User: The target is a DUF433 domain-containing protein from Planctomycetota: MTMTASWISKKPDRCGGDACIRETRIPVWVLVNYRRLGASDADVLRAYPGLTPADLEAAWEYAAASLAEIDSDIRENEEGAAGFVE

The starting design is an antibody Fv: VH: EVQLVQSGAEVKKPGESLKISCKGSGYNFKYLWIGWVRQMPGKGLEWMGDIFPKYDLITYSEKFKVQVTISADKSISTAYLQWSSLKASDTAMYYCARLAYVDGTQLMGPLGYWGQGTLVTVSS VL: DIVMTQTPLSLSVTPGQPASISCRSSQSLQLSGGLTLLHWYLQKPGQSPQLLIYKVSNRFSGVPDRFSGSGSGTDFTLKISRVEAEDVGVYYCSQSFLGLHTFGQGTKVEIK

A model of the two together, with the target as the first chain:
């Protein structure tokens, strides 16, 4: 059976409508940003022992199919953290 | 200026509940992880967990996972640490601390800003 | 959990002399891409902790250049080139590997 979008949820009460892993509050954009900062899958699994290799594969597949969405999430959250919100 | 201002000292009895607060100002509160650090009398620092207020994404240290509840109210830029039933061993100084935004990110960053501390004393 | 171990736990230093504190982690703090998530804090008497050094060797804003950090993998060192009276307090190393934090036991630095 396929790894579907159901491994990624966008519920308002989890990540404010942003994509997150299954029933968790772990947003896909955070995982993608960790990877871009140089974390391997093994690094991420060490830090989040509740995640599986299948969870990460689903996150990467989702990000590849939804790059504009994920990049927008990263941009919004990093600009907010940097204080560029008006 | 980034500031974290904590609620005042507490004197409690075992079994009572308690909720202490940390109000953040000078930054966009919901976009930065803010955490709690315990320091028992005469002891070192222990990270208890943190919260990303935008999502209510909470991470607990395994040691503290069932002992406390971390929460936040974005509308008043305030994070909370809460006990349902205090024990004498909860007597400690509690600091809130926010991640530093350095090198273009807060992710995997250090605790750059600290509140003044809230002393909690639990005794009969 | 990643355990952080500091040595020594206490130092008495003559003013103007160097001081060195070692920190060892139970696991590598280095990501596969090279970033190393080791930091140093100072808690002066009666004060909240303050960040000194982040990511091994970077001084945080306002930190004097007599403080320097080095190391890699699991072994790290904080050096104070010339200890001043205002440097007394407890020094902690800490790791932030992917958002989880642990602290060393602390090293108390005193002036003799």
């Amino acid at each position: 059976m396929t790894m579907t979008a159901s491994w990624i949820s966008k519920k308002p009460d989890r990540c404010g409508g942003d994509a997150c892993i299954r029933e968790t509050r772990i947003p896909v954009w955070v995982l993608v940003n960790y990877r871009r900062l140089g974390a391997s899958d093994a690094d991420v699994l060490r830090a989040y022992p509740g995640l599986t290799p299948a969870d990460l594969e689903a996150a990467w597949e989702y990000a590849a199919a939804s790059l504009a969405e994920i990049d927008s999430d990263i941009r919004e959250n990093e600009e907010g953290a940097a204080g560029f919100v008006e | 200026e980034v500031q974290l201002v904590q609620s005042g000292a507490e004197v409690k009895k075992p079994g009572e509940s308690l909720k202490i607060s940390c109000k953040g100002s000078g930054y966009n509160f919901k976009y930065l992880w803010i955490g709690w650090v315990r320091q028992m009398p005469g002891k070192g620092l222990e990270w208890m967990g943190d919260i990303f207020p935008k999502y209510d994404l909470i991470t607990y240290s395994e040691k503290f996972k069932v002992q406390v509840t971390i929460s936040a109210d974005k509308s008043i830029s305030t994070a909370y640490l809460q006990w349902s039933s205090l024990k004498a061993s909860d007597t400690a100084m509690y600091y809130c601390a926010r991640l530093a935004y350095v090198d273009g990110t807060q992710l995997m960053g250090p605790l750059g800003y600290w509140g003044q501390g809230t002393l909690v004393t639990v005794s009969s | 959990d990643i355990v952080m171990t500091q040595t020594p736990l206490s130092l008495s230093v003559t003013p103007g002399q160097p001081a060195s504190i070692s920190c060892r982690s139970s696991q590598s703090l280095q990501l596969s891409g090279g970033l190393t998530l080791l930091h140093w804090y100072l808690q002066k008497p009666g004060q909240s902790p303050q960040l000194l050094i982040y990511k091994v060797s970077n001084r945080f804003s306002g930190v004097p250049d007599r403080f320097s950090g080095s190391g890699s993998g699991t072994d790290f060192t904080l050096k104070i080139s010339r200890v001043e009276a205002e440097d007394v307090g407890v020094y902690y190393c800490s790791q932030s590997f992917l958002g989880l934090h642990t602290f060393g036991q602390g090293t108390k630095v005193e002036i003799k």

How does it sit on the target?

Advisor: The heavy-chain loops cover the target's Trp29 to Leu37 and Glu76 to Ala82 stretches, where the contacted residues are helical. The light-chain loops lie against the target between Gly38 and Ala47. Every structure and binding outcome here comes from computation rather than experiment. Numbering is sequential along each chain, not by an antibody scheme.

User: Heavy-chain Leu32, in CDR-H1, rests on target Ala81. What would you expect L32F to do to binding, if anything?

Advisor: It is predicted to weaken it. The ring keeps target Ala81 and reaches Phe84, but heavy-chain Phe52 leaves target Trp29, and heavy-chain Lys54 loses its salt bridge to target Asp18. The extra bulk may unsettle neighboring CDR-H2. The starting design remains the current lead.

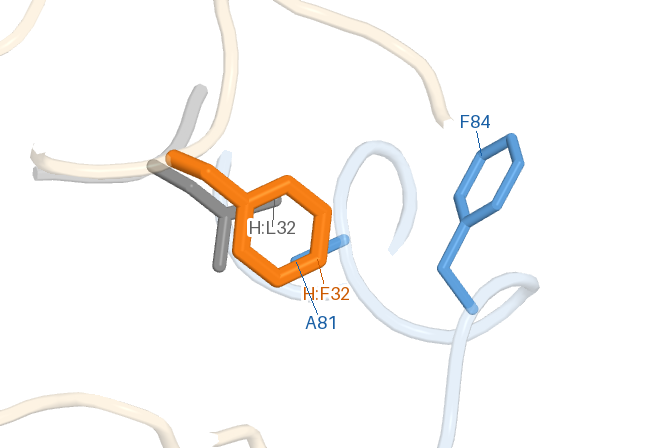
Heavy-chain L32F, with the old side chain gray, the new one orange, and target Ala81 and Phe84 blue. Only one of the repeated predictions is pictured each time, with dashes for its possible hydrogen bonds; the description keeps to bonds found in a majority of the models.

User: Heavy-chain Tyr31, also in CDR-H1, hydrogen-bonds to target Glu76 and lies against Asn77, Gly80 and Ala81. Is Y31I deleterious?

Advisor: No, it is modelled as about neutral. Isoleucine keeps the packing without the hydrogen bond. Heavy-chain Lys54 loses its salt bridge to target Glu76, but heavy-chain Tyr55 gains a hydrogen bond to target Asn77, which may compensate. Tyrosine stays.

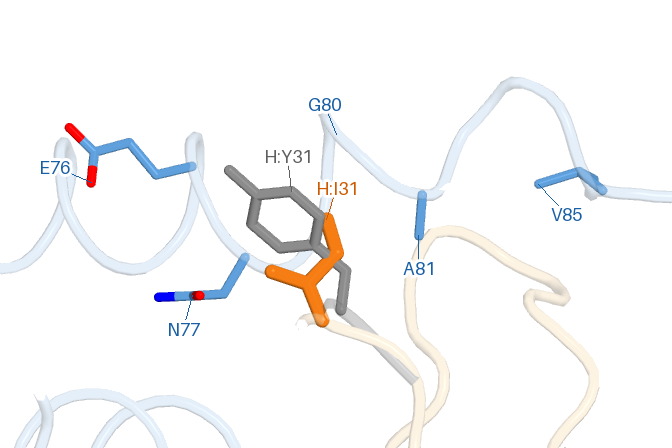
Heavy-chain Y31I beside target Glu76, Asn77, Gly80 and Ala81.

User: What's the verdict on heavy-chain Y31W, against that same patch?

Advisor: Unfavorable, with weaker predicted binding. Tryptophan covers the patch but lacks the hydrogen bond to target Glu76. That residue's salt bridge also goes, as does the backbone hydrogen bond from heavy-chain Tyr55 to target Arg25. The larger ring may displace CDR-H2.

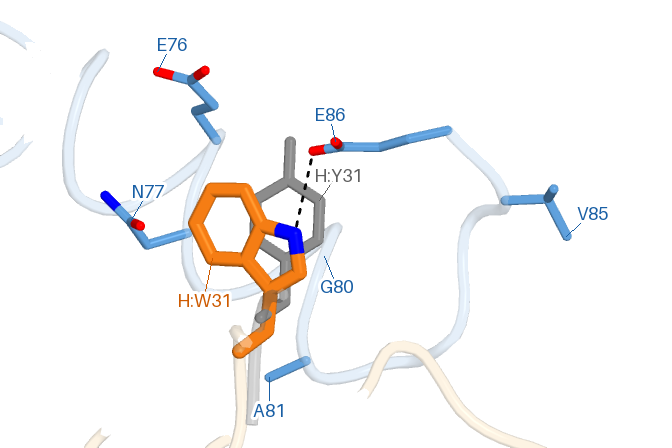
Heavy-chain Y31W with target Glu76, Asn77, Gly80 and Ala81.

User: Heavy-chain Leu107, in CDR-H3, nestles against target Asn33, Tyr34 and Leu37. Should I prioritize L107Y?

Advisor: No, deprioritize it; predicted binding falls. Tyrosine keeps target Tyr34 but trades Asn33 and Leu37 for Trp29, and heavy-chain Lys54 loses its salt bridges. The ring probably cannot settle where leucine fits, so the change is dropped.

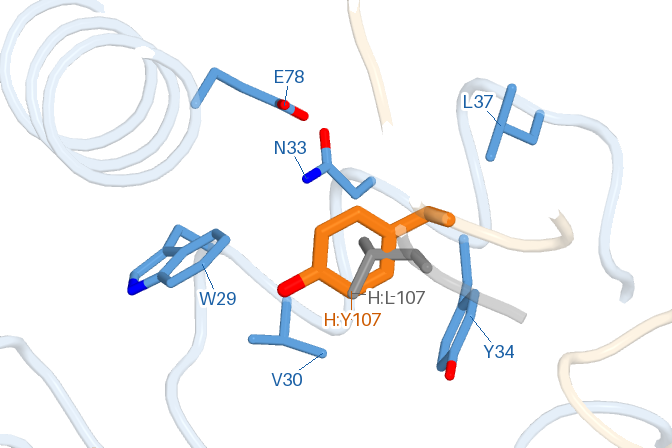
Heavy-chain L107Y among target Trp29, Asn33, Tyr34 and Leu37.

User: Light-chain Phe97, in CDR-L3, leans on target Asp43 and Arg46. What would you expect from F97I?

Advisor: Expect stronger binding, probably. Isoleucine has no steady target contact, so its own contacts don't explain this. Elsewhere, heavy-chain Trp33 meets target Val30, heavy-chain Asp56 meets target Arg25, and heavy-chain Tyr55 hydrogen-bonds to target Asn77. Removing a ring from a charged patch may let the Fv seat better. This mutant becomes the current lead.

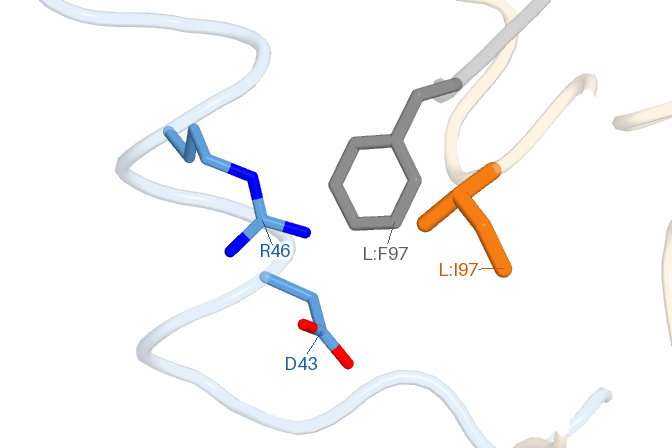
Light-chain F97I near target Asp43 and Arg46.

User: Heavy-chain Tyr101, in CDR-H3, now hydrogen-bonds to the backbone of target Glu78 and touches Glu78, Ala81 and Ala82. Rate Y101F as positive, negative or null for affinity.

Advisor: Most likely null, by prediction. Phenylalanine keeps the packing, though its missing hydroxyl costs the hydrogen bond, and heavy-chain Thr105 also loses its bond to target Glu78. The ring seems to matter more than the hydroxyl. The current lead stands.

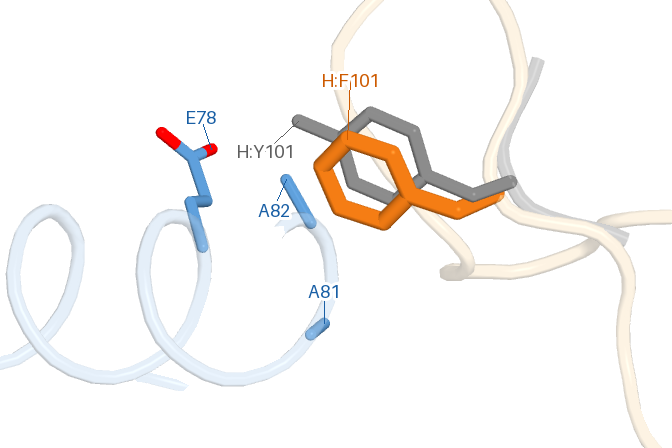
Heavy-chain Y101F beside target Glu78, Ala81 and Ala82.

User: Heavy-chain Leu107 still meets target Asn33, Tyr34 and Leu37. What would L107W do to binding strength?

Advisor: It is predicted to weaken it greatly. Tryptophan contacts target Trp29, Val30 and Tyr34, while heavy-chain Trp33 and Phe52 lose their hold on target Val30 and Trp29, respectively. Like tyrosine, it leaves leucine's place, and it appears to crowd out its neighbors too.

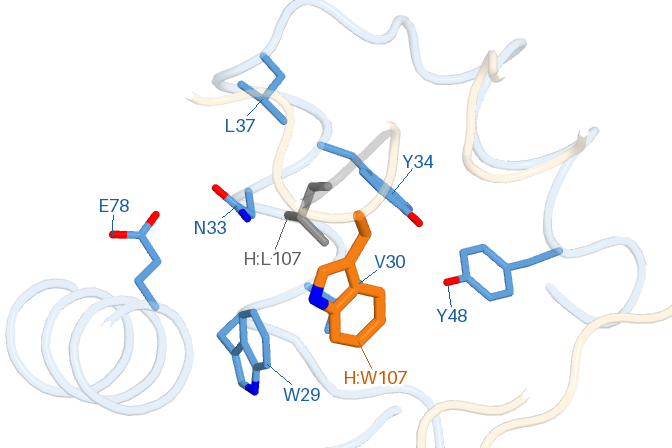
Heavy-chain L107W among target Trp29, Val30, Asn33, Tyr34 and Leu37.

User: Next door, heavy-chain Met108 touches target Tyr34 and Leu37. Is M108L deleterious?

Advisor: No, the computed effect is about neutral. Leucine touches the same residues, although some contacts elsewhere slip, including heavy-chain Trp33 with target Val30. Either nonpolar side chain seems to suit this hydrophobic patch. Methionine stays.

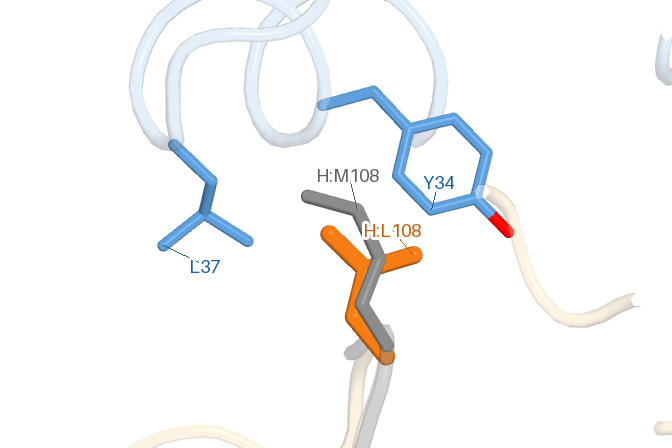
Heavy-chain M108L with target Tyr34 and Leu37.

User: In the current lead, heavy-chain Tyr31 lies over target Asn77, Gly80 and Ala81. What's the verdict on Y31E?

Advisor: Unfavorable: modelled binding is weaker. Glutamate touches only target Gly80. Heavy-chain Lys54 loses its salt bridge to target Glu76, and heavy-chain Tyr55 its bond to target Asn77. Reduced packing and repulsion from target Glu76 are plausible causes.

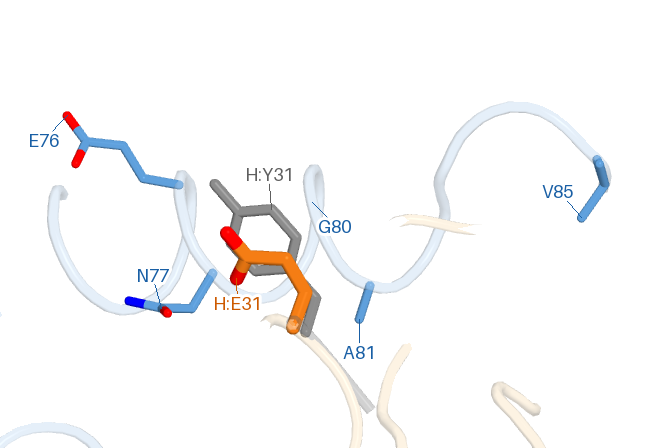
Heavy-chain Y31E near target Glu76, Asn77, Gly80 and Ala81.

User: Heavy-chain Thr105, in CDR-H3, hydrogen-bonds to target Glu78. Should I prioritize T105V?

Advisor: No particular reason to; predicted binding is about unchanged. Valine cannot make that bond but touches target Leu37, while heavy-chain Gln106 meets target Ala81. New packing may offset the polar loss. The change is not kept.

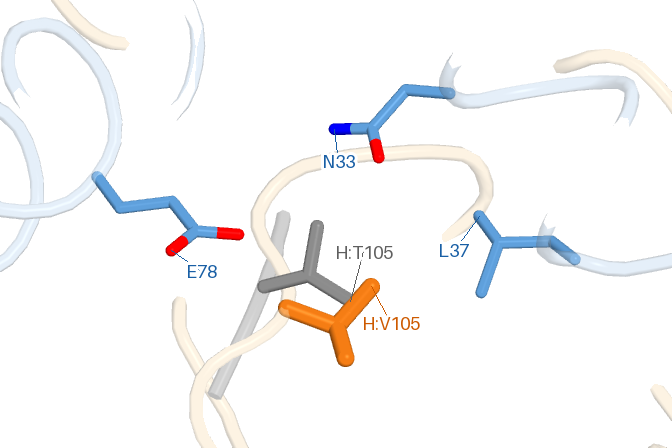
Heavy-chain T105V with target Asn33, Leu37 and Glu78.

User: Back to heavy-chain Tyr31, over target Asn77, Gly80 and Ala81. What would you expect from Y31K?

Advisor: Expect weaker binding, likely. Lysine hydrogen-bonds to the backbone of target Glu76 and keeps Gly80 and Ala81, but leaves Asn77. A new salt bridge from heavy-chain Arg98 to target Glu86 does not rescue the mutant. Since either charge fares worse, the position seems to prefer uncharged packing of moderate size.

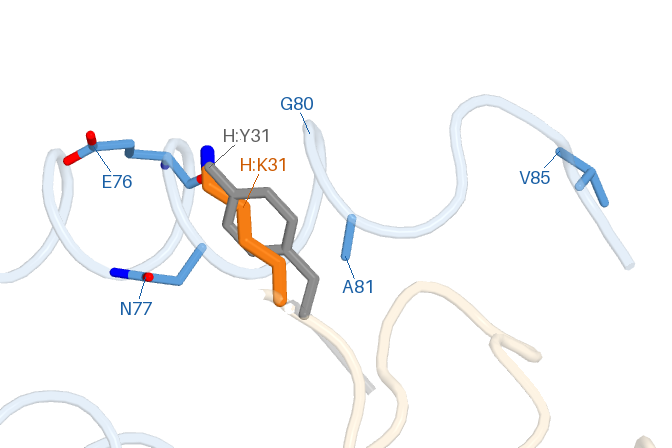
Heavy-chain Y31K beside target Glu76, Asn77, Gly80 and Ala81.

User: Light-chain Leu98, in CDR-L3, contacts target Tyr34, Ala39, Asp43, Val44 and Ala47. Rate L98V as positive, negative or null for affinity.

Advisor: Most likely positive, by prediction. Valine keeps target Asp43 and Ala47 and makes a backbone hydrogen bond to target Tyr34, while light-chain Leu100 reaches target Arg46. The shorter side chain touches less, but may let the loop's backbone approach more closely. This mutant, which also carries light-chain F97I, becomes the current lead.

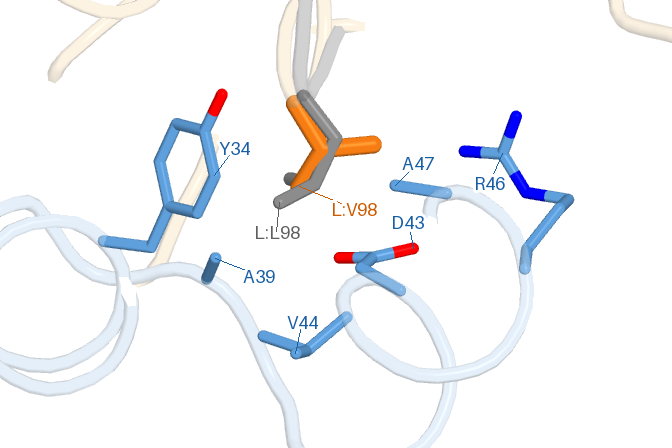
Light-chain L98V among target Tyr34, Ala39, Asp43, Val44, Arg46 and Ala47.

User: Heavy-chain Asp56, in CDR-H2, rests against target Arg25. What would D56G do to binding, if anything?

Advisor: Probably nothing, according to the prediction. Glycine only grazes target Arg25. The aspartate forms no salt bridge there, which may be why losing it costs little. The current lead stands.

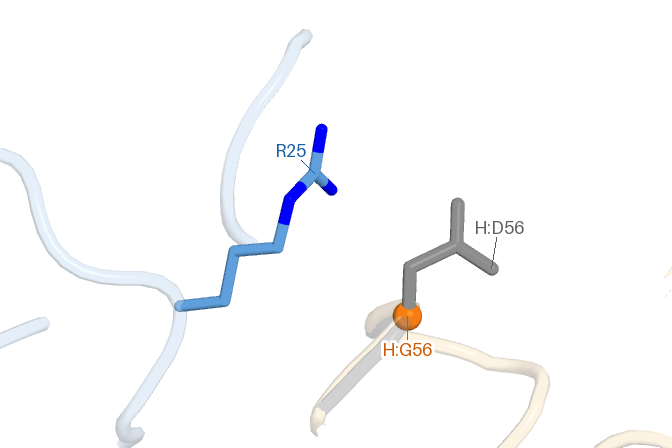
Heavy-chain D56G near target Arg25.

User: Heavy-chain Gln106, in CDR-H3, just brushes target Glu78 and Ala81. Is Q106V deleterious?

Advisor: No, it is predicted to be about neutral. Valine gains contact with target Trp29, but hydrogen bonds from heavy-chain Tyr55 to target Arg25 and heavy-chain Thr105 to target Glu78 disappear. Gains and losses may cancel, and glutamine stays.

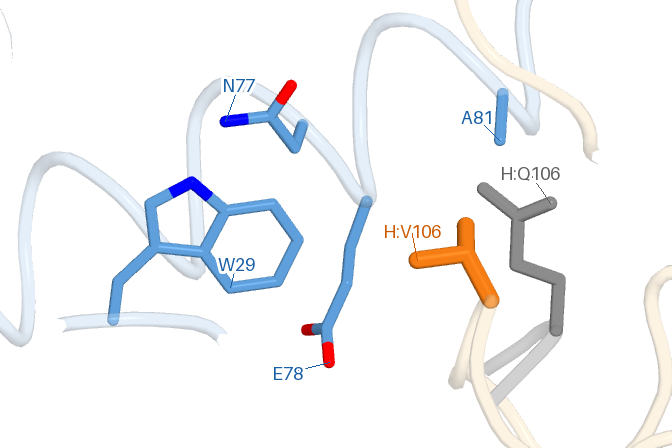
Heavy-chain Q106V with target Trp29, Asn77, Glu78 and Ala81.

User: Heavy-chain Phe52, in CDR-H2, sits against target Trp29. What's the verdict on F52M?

Advisor: Neutral: computed binding hardly moves. Methionine leaves target Trp29 and only skims Asn77. No new contact explains the tolerance, so that aromatic pairing may contribute little. Phenylalanine stays.

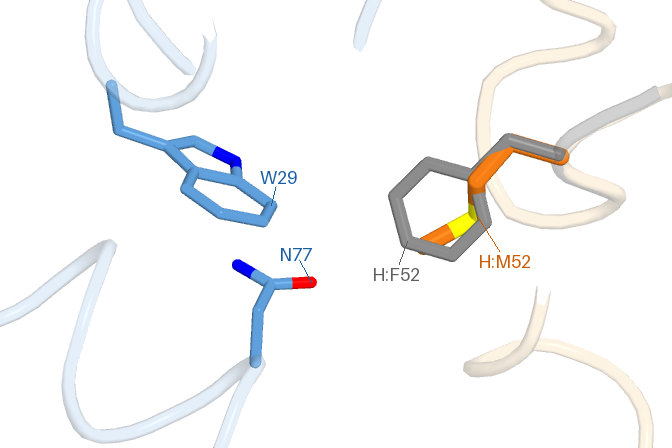
Heavy-chain F52M near target Trp29 and Asn77.

User: Which design ranks highest overall?

Advisor: The light-chain F97I+L98V mutant: VH: EVQLVQSGAEVKKPGESLKISCKGSGYNFKYLWIGWVRQMPGKGLEWMGDIFPKYDLITYSEKFKVQVTISADKSISTAYLQWSSLKASDTAMYYCARLAYVDGTQLMGPLGYWGQGTLVTVSS VL: DIVMTQTPLSLSVTPGQPASISCRSSQSLQLSGGLTLLHWYLQKPGQSPQLLIYKVSNRFSGVPDRFSGSGSGTDFTLKISRVEAEDVGVYYCSQSIVGLHTFGQGTKVEIK

Its predicted binding is far better than the starting design's, and its interface is modelled with confidence.

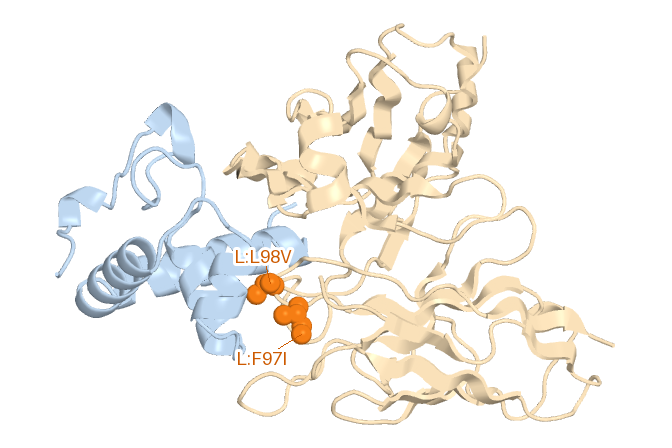
The whole complex, with the target pale blue, the binder pale orange and light-chain F97I+L98V as orange spheres.

User: What does this target want from a binder?

Advisor: The predictions favor aliphatic side chains against target Tyr34 and Leu37: leucine at heavy-chain 107, and methionine or leucine at 108. Along target Glu76 to Ala82, they favor tyrosine or isoleucine at heavy-chain 31 and leucine over phenylalanine at 32, and accept tyrosine or phenylalanine at 101.

Heavy-chain Lys54 and Tyr55 supply much of the modelled polar network, reaching target Asp18, Arg25, Trp29, Glu76 and Asn77, though no mutant tests them directly. At light-chain 97 and 98, facing the target helix from Asp43 to Ala47, the smaller, branched isoleucine and valine are preferred. Heavy-chain 52, 56, 105 and 106 each tolerate the one change tried, without gain.

The predictions argue against large aromatic rings at heavy-chain 107, above all tryptophan, and against charge or tryptophan at heavy-chain 31. They also warn against judging a side chain by how much it touches, since both retained changes reduce its own packing while contacts form elsewhere.